Scientist: The surface this nanobody covers is a mostly helical patch, mixing hydrophobic and charged side chains, on a lysozyme inhibitor LprI family protein from Flavobacterium.

The target is: MKKCSYGYLHKSDSLLNVVYNKVKLKLNSTQKAKLKKEQLAWLKKRDAYFDKVIKSTLNGEEGLIGDDLRMVIADKEADFVFDRVEELIRRL

The starting binder is: EVQLVESGGGLVQAGGSLGLSCSASGLSFDVLVLGWYRQAPGKQREFVARIDDDGDIGYADTVKGRFTISRDNAKNTVYLQMNSLKPEDTAVYYCSSFDRGLNFYWGQGTLVTVSS

A model of the two together, with the target as the first chain:
């Protein structure tokens, strides 16, 4: 089965939003504020990881350019997002 | 909306030097990596040099010690100083940018011809 890496990343982001909102619906206002702080902190970690993945992949992936390079990066980014999705699913 | 414009190409004798520049416009933000690639006639486009937003630099083995990349972040401009030029450096040189949204942009290229 062949998947487009942009589609995989897009799906991971979409699922993250869905799961986050489902968790949020089960919480009182104090718990919602705590979840928001956790998610903002995680978004900062995600941004740092995405920068690291881009830089390290460009350094290590000789000969890859264009779509192939973007696909390698998008796969690694999507895996990071899916790890958070799984963490949030455990709270449902 | 994003435009990368290379300049500085031309004809130069082997052993000579040439400086290339690339101005980026339409980028409002988040250029993570700027770089140079080249394509010789009948060959695939190949990596030459890159510089990231932290100033980390990479070169292809074939140009190490001869080429120097630098950038001016205030102008979103990247430079390639090419010294000790060889006929095998003859190519169209392309500026490139890679942003955090995984967008990869190319300029139109500038021809460098190194005569023997």
């Amino acid at each position: 089965m062949k998947k487009c890496s942009y589609g995989y990343l897009h799906k991971s982001d979409s699922l993250l939003n869905v799961v986050y909102n489902k968790v949020k619906l089960k919480l009182n206002s104090t718990q919602k504020a705590k979840l928001k702080k956790e998610q903002l902190a995680w978004l900062k970690k995600r941004d740092a990881y995405f920068d690291k993945v881009i830089k390290s992949t460009l350094n290590g992936e000789e000969g890859l350019i264009g779509d192939d390079l973007r696909m390698v990066i998008a796969d690694k980014e999507a895996d990071f997002v899916f790890d958070r999705v799984e963490e949030l699913i455990r709270r449902l | 909306e994003v435009q990368l414009v290379e300049s500085g190409g031309g004809l130069v004798q082997a052993g000579g030097s040439l400086g290339l520049s690339c101005s980026a416009s339409g980028l409002s933000f988040d250029v993570l990596v700027l770089g140079w690639y080249r394509q010789a006639p009948g060959k695939q486009r190949e990596f030459v040099a890159r510089i990231d937003d932290d100033g980390d630099i990479g070169y292809a083995d074939t140009v190490k010690g001869r080429f120097t990349i630098s950038r001016d972040n205030a102008k979103n401009t990247v430079y390639l100083q090419m010294n000790s030029l060889k006929p095998e450096d003859t190519a169209v040189y392309y500026c490139s940018s890679f942003d955090r949204g995984l967008n990869f942009y190319w300029g139109q290229g500038t021809l460098v011809t190194v005569s023997s």

Numbering runs sequentially along each chain, with no antibody scheme. How do the two meet?

Colleague: All three binding loops take part. CDR1 lies against target D51, I54, K55 and L58, CDR2 meets K55 and N59, and CDR3 reaches across to Y6 and the helix bearing I73. Every structure and binding outcome here comes from computation, not measurement.

Scientist: Call the best design at any point the parent sequence. I worry that D to Y at position 52, in CDR2, might wreck binding, since the aspartate rests against target K55. Should I?

Colleague: Yes, binding is predicted to worsen. The variant has no reliable modelled placement, so contacts cannot explain why.

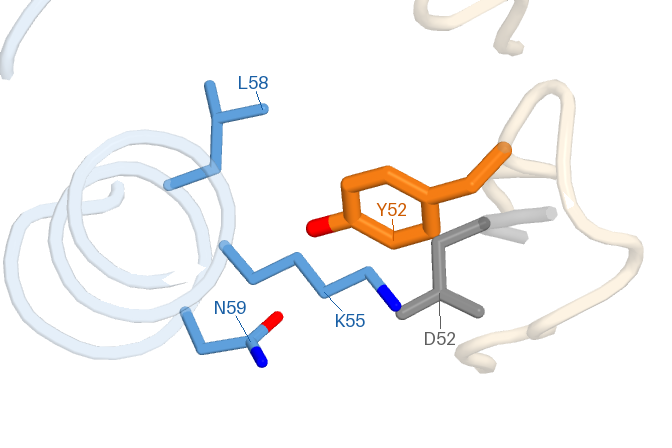
D to Y at binder position 52 near target K55, L58 and N59, with the old side chain gray, the new one orange and target residues blue. Dashes in these pictures mark polar contacts in a single prediction; a bond that most other predictions lack is treated as absent in the text.

Scientist: In CDR3, F98 lies against target I54, L69 and I73. Is F to Y at position 98 a favourable replacement?

Colleague: No, it is predicted to be unfavourable. No dependable complex emerges, but the added hydroxyl may be costly to bury among those hydrophobic residues.

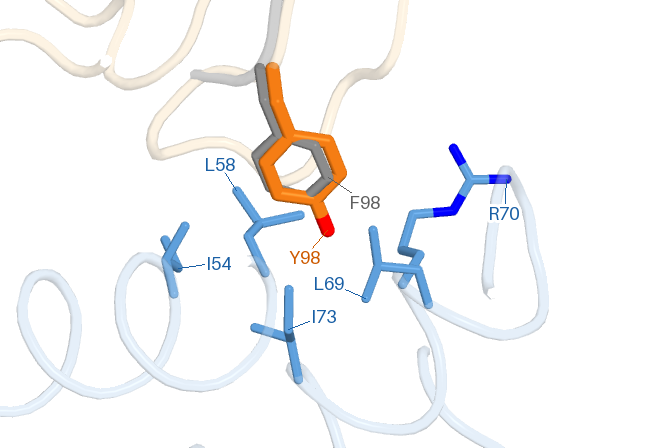
F to Y at binder position 98, with target I54, L69 and I73.

Scientist: Then take F to L at position 98, against the same patch. Is binding up, down or flat?

Colleague: Down, in the prediction, and the placement is again uncertain. Leucine is still hydrophobic, so the patch probably prefers a broad ring without a polar tip.

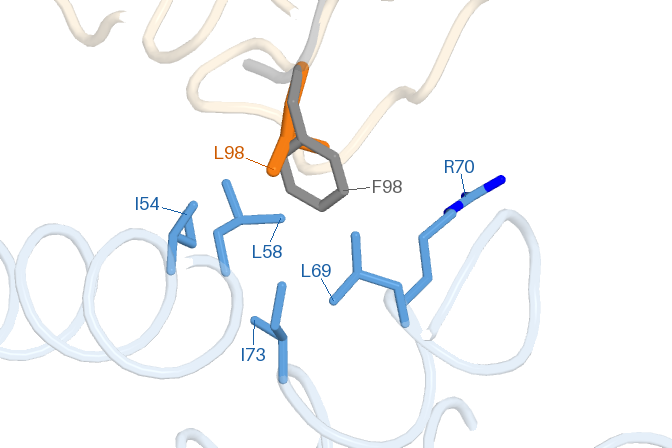
F to L at binder position 98, with target I54, L69 and I73.

Scientist: G58 in CDR2 makes no consistent contact with the target. In which direction does G to N at position 58 push binding?

Colleague: Upward, as modelled, so N58 joins the parent sequence. It hydrogen-bonds to target N59, while binder R50 shifts its packing from target N59 to L58. The amide likely supplies a polar partner that glycine cannot.

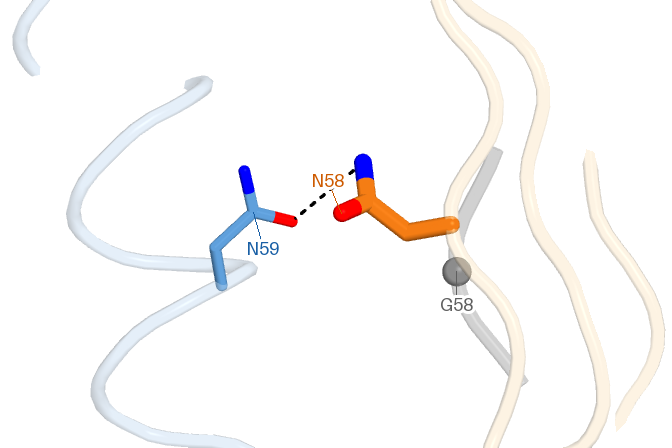
G to N at binder position 58, with target N59.

Scientist: In CDR2, R50 touches target L58 and hydrogen-bonds to N59, and binder D54 forms a salt bridge with target K55. True or false: R to L at position 50, together with D to R at position 54, would outperform the parent sequence.

Colleague: False, it is expected to underperform badly, with no trustworthy bound arrangement. Leucine cannot make arginine's hydrogen bond, and the new arginine may repel target K55, but neither replacement can be blamed alone.

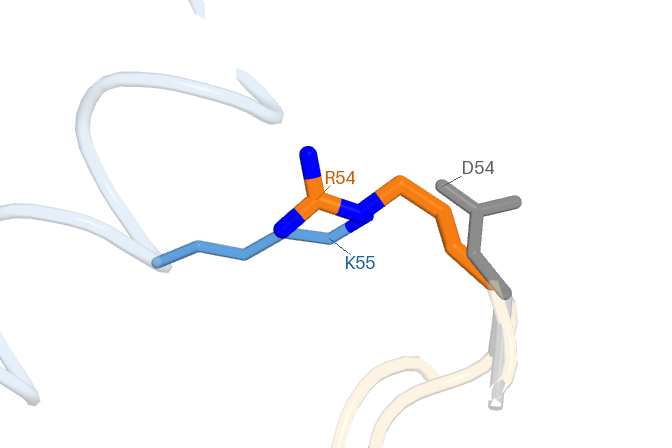
D to R at binder position 54 near target K55, with the variant laid onto the earlier design's pose.

Scientist: L102 in CDR3 nestles among target I54, R70, I73 and A74. Where does L to V at position 102 land relative to the parent sequence?

Colleague: Far below it in predicted binding. The complex is unresolved, though shorter, beta-branched valine plausibly fails to fill that space.

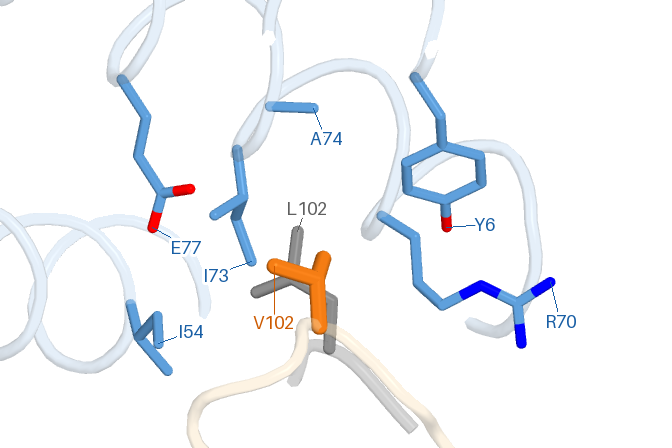
L to V at binder position 102, with target I54, R70, I73 and A74.

Scientist: L32 in CDR1 touches target D51, I54 and K55. Should I worry about L to N at position 32?

Colleague: Yes, binding is predicted to worsen sharply, and no convincing placement remains. An amide is probably a poor cover for target I54 and the hydrocarbon stem of K55.

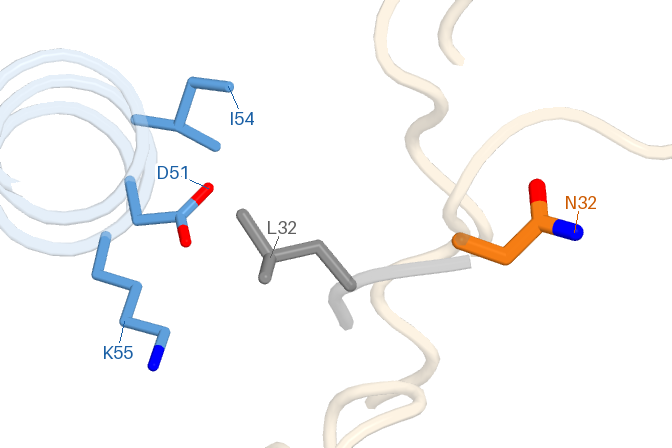
L to N at binder position 32, with target D51, I54 and K55.

Scientist: Back to the leucine among target I54, R70, I73 and A74. Is L to Y at position 102 favourable?

Colleague: No, it is computed to be strongly unfavourable. Without a reliable structure, I can only infer that tyrosine is too large or too polar. Valine also fails, which suggests a need for a particular shape.

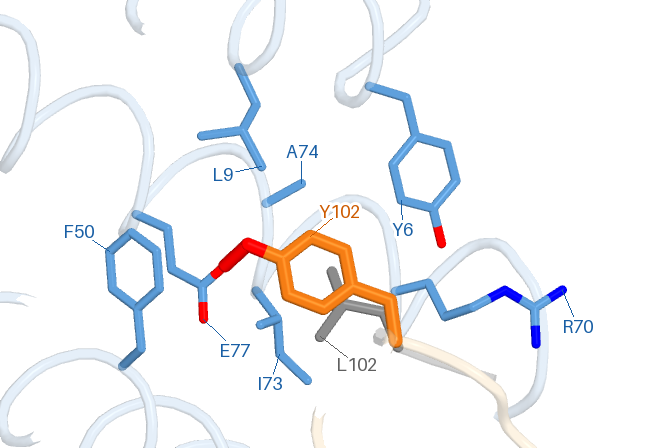
L to Y at binder position 102, with target Y6, R70, I73, A74 and E77.

Scientist: L to A at position 32 trims the side chain lying on target D51, I54 and K55. Up, down or flat?

Colleague: Predicted binding is far down, with the arrangement left uncertain. Alanine, like asparagine, probably offers too little hydrophobic surface.

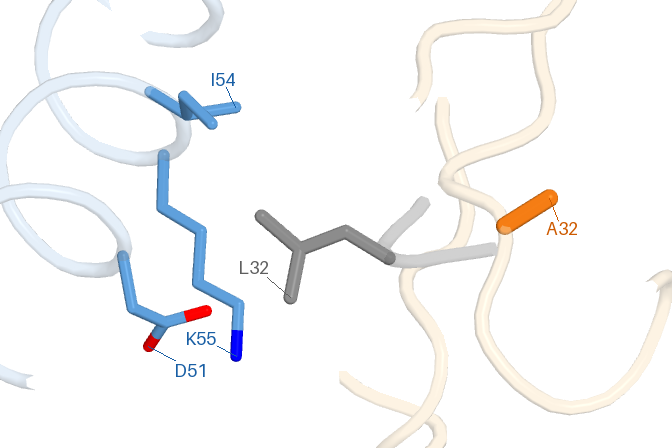
L to A at binder position 32, with target D51, I54 and K55.

Scientist: In the parent sequence, D52 now both touches target K55 and forms a salt bridge with it. Which way does D to N at position 52 push binding?

Colleague: Nowhere; the prediction stays about level, and D52 is kept. Asparagine retains the packing without the salt bridge, and binder L102 loses contact with target R70. The charge at position 52 seems dispensable.

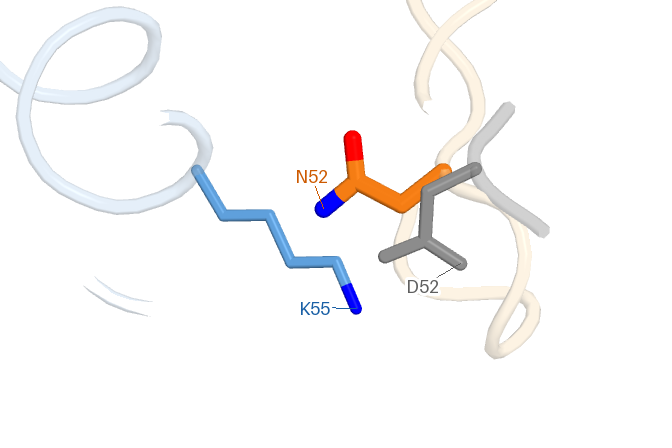
D to N at binder position 52, with target K55.

Scientist: True or false: L to F at position 32, where leucine meets target D51, I54 and K55, would outperform the parent sequence.

Colleague: True, by prediction, and F32 is carried forward. It touches the same residues, while binder G101 and L102 gain backbone hydrogen bonds to target Y6. The ring may cover the helix more fully and help CDR3 settle.

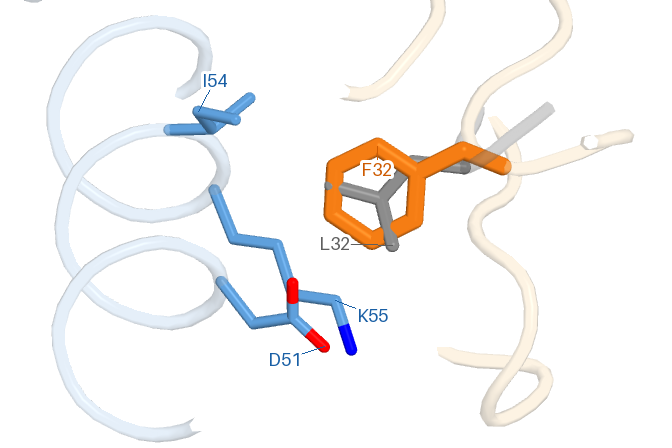
L to F at binder position 32, with target D51, I54 and K55.

Scientist: Binder D54 pairs with the charge of target K55. Where does the variant with D to W at position 54 land?

Colleague: Far below the parent sequence, as computed, with no credible complex. The lost charge, the bulky indole or both could be responsible.

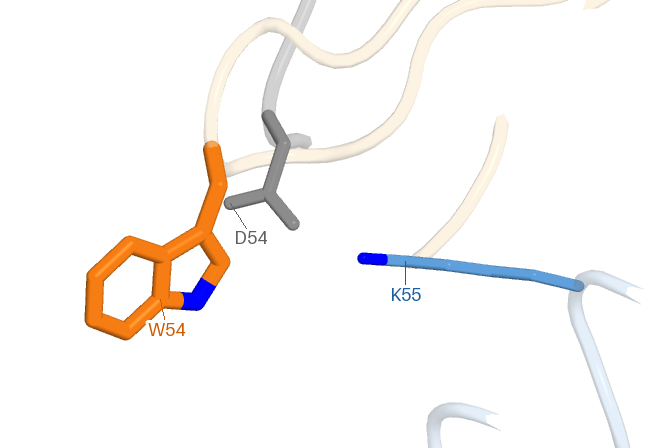
D to W at binder position 54, with target K55.

Scientist: I worry that D to N at position 54 might wreck binding, given that salt bridge to target K55. Should I?

Colleague: No, it seems to leave predicted binding alone, and D54 stays. Asparagine only grazes target K55, and binder G101 loses its hydrogen bond to target Y6. Since a neutral residue is tolerated, tryptophan's problem is more likely bulk or hydrophobicity.

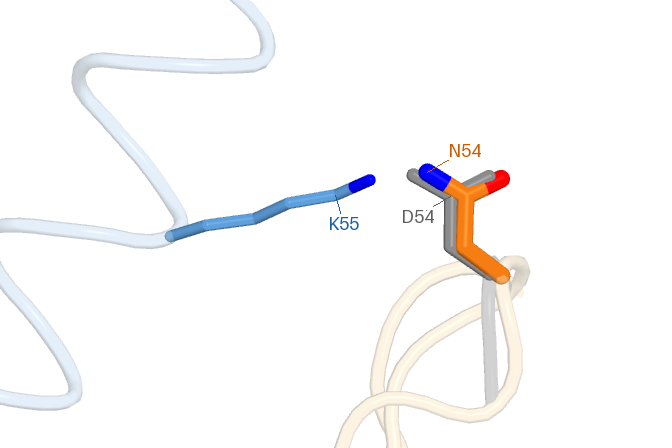
D to N at binder position 54, with target K55.

Scientist: N103 in CDR3 has no lasting target contact. Is N to D at position 103 favourable?

Colleague: No, it is predicted to be very unfavourable. The aspartate gains a salt bridge with target R70, but binder L102 loses its backbone hydrogen bond to target Y6, and binder F104 leaves target I65. The new pairing may pull the loop out of position.

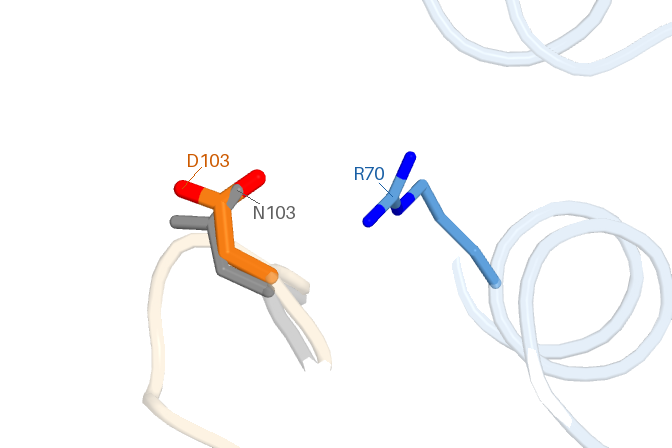
N to D at binder position 103, with target R70.

Scientist: Consider D to Y at position 52 on the present parent sequence, where the aspartate has both packing and a salt bridge with target K55. Up, down or flat?

Colleague: Up, as modelled, and Y52 is kept. Tyrosine lies against target K55, which gains a salt bridge with binder D56 and loses the one with binder D53. D53 also escapes the like charge of target D51, while binder N58 loses its hydrogen bond to target N59. This replacement hurts the starting design, so its benefit apparently depends on binder N58, F32 or both.

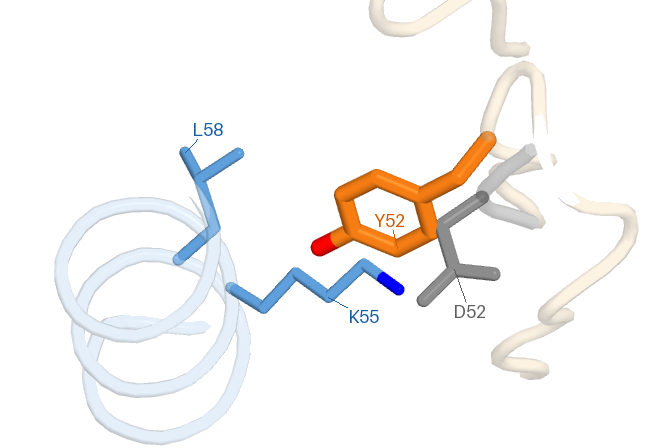
D to Y at binder position 52, with target K55 and L58.

Scientist: Binder L102 now touches target Y6, I54, I73 and A74, with backbone hydrogen bonds to Y6 and R70. In which direction does L to F at position 102 push binding?

Colleague: Downward, in the prediction. The ring adds packing against target R70 and E77 but gives up I54 and the hydrogen bond to Y6. The binder's framework residues Y37 and W106 also leave target I65. Leucine seems to fit better than either smaller or larger side chains.

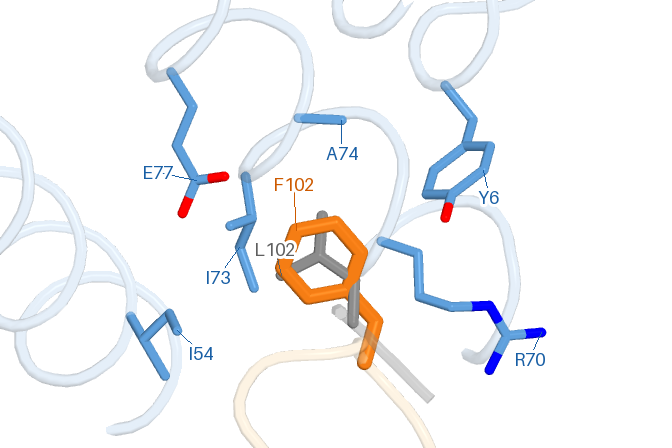
L to F at binder position 102, with target Y6, I54, R70, I73, A74 and E77.

Scientist: In CDR1, F29 has no regular target contact, while F32 covers target D51, I54 and K55. True or false: F to S at position 29 plus F to L at position 32 would outperform the parent sequence.

Colleague: False, it is expected to underperform. S29 makes no regular contact either, and L32 touches only target I54. Binder N58 regains target N59, binder L102 adds packing against target R70, and binder F98 trades target L58 for L69, but binder F104 and W106 lose target I65. Undoing the earlier gain at position 32 is a plausible cause, though the pair does not isolate it.

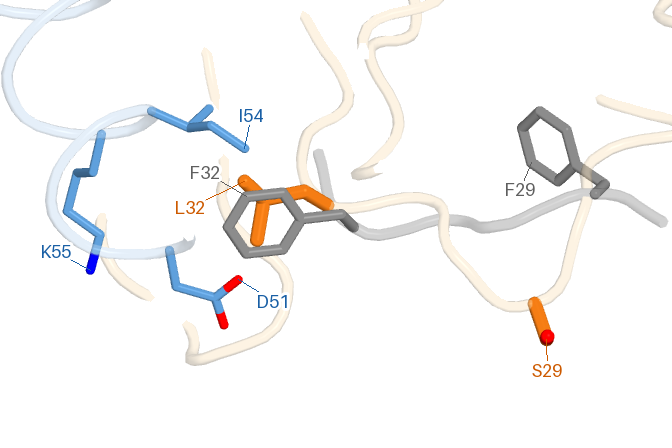
F to L at binder position 32 and F to S at position 29, with target D51, I54 and K55.

Scientist: Now pair F to S at position 29, which lacks a target partner, with F to E at position 104, where the CDR3 ring touches target I65 and L69. Where does that variant land?

Colleague: Above the parent sequence in predicted binding, so both replacements are carried forward. E104 hydrogen-bonds to the backbone of target G66 and forms a salt bridge with R70, while binder S29 still has no partner. Binder N58 regains its hydrogen bond to target N59, binder F98 moves from target L58 to L69, and binder L102 swaps its backbone hydrogen bond with target R70 for packing. Glutamate here may reach that arginine more comfortably than aspartate at position 103, but the credit belongs to the pair.

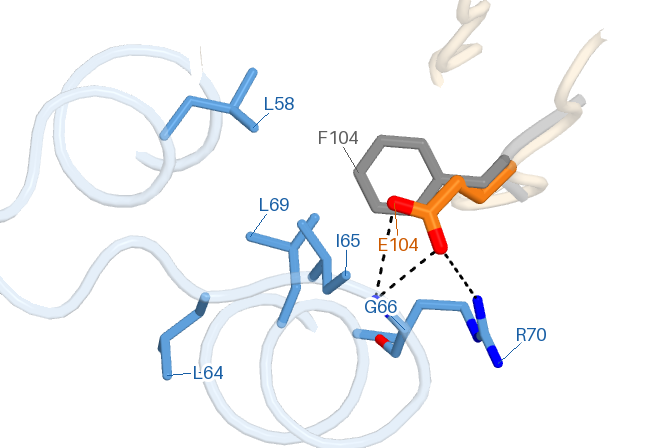
F to E at binder position 104, with target I65, G66, L69 and R70.

Scientist: D56 in CDR2 forms a salt bridge with target K55. Should I worry about D to E at position 56?

Colleague: No, predicted binding is about the same, and D56 stays. Glutamate keeps the salt bridge and adds packing against target K55, whose flexibility probably accommodates either length.

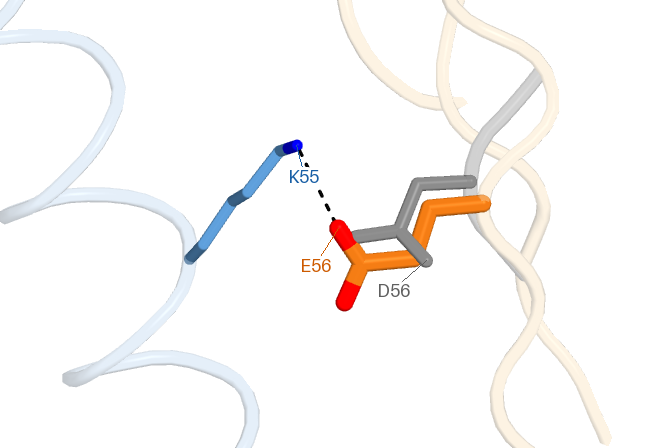
D to E at binder position 56, with target K55.

Scientist: Which design is best overall?

Colleague: The one carrying S29, F32, Y52, N58 and E104. It is predicted to bind far better than the starting design, although confidence in its modelled interface is only moderate.

Its sequence is: EVQLVESGGGLVQAGGSLGLSCSASGLSSDVFVLGWYRQAPGKQREFVARIYDDGDINYADTVKGRFTISRDNAKNTVYLQMNSLKPEDTAVYYCSSFDRGLNEYWGQGTLVTVSS

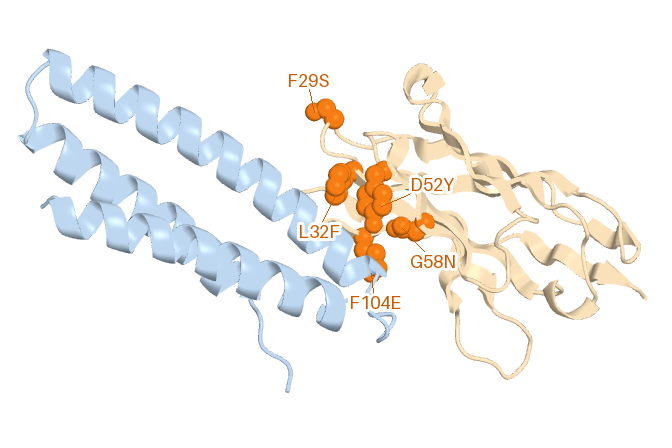
The whole final complex, with the target pale blue, the binder pale orange and the side chains that differ from the start as orange spheres.

Scientist: What does this target want from a binder?

Colleague: The predictions favour a closely fitted hydrophobic centre. That means phenylalanine at binder position 32 over target D51, I54 and K55, phenylalanine at 98 against target I54, L69 and I73, and leucine at 102 beside target I73 and A74, with a backbone hydrogen bond to target Y6.

Around that centre they favour polar partners: binder R50 and N58 for target N59, and binder E104, seen only alongside S29, for target G66 and R70. Target K55 suits an acid at binder position 56, a small polar residue at 54 and, once F32 and N58 are present, tyrosine at 52.

They disfavour small or polar residues at binder position 32, tyrosine or leucine at 98, valine or aromatic rings at 102, and tryptophan at 54. They also disfavour aspartate at 103, where a new salt bridge comes with the loss of neighbouring contacts.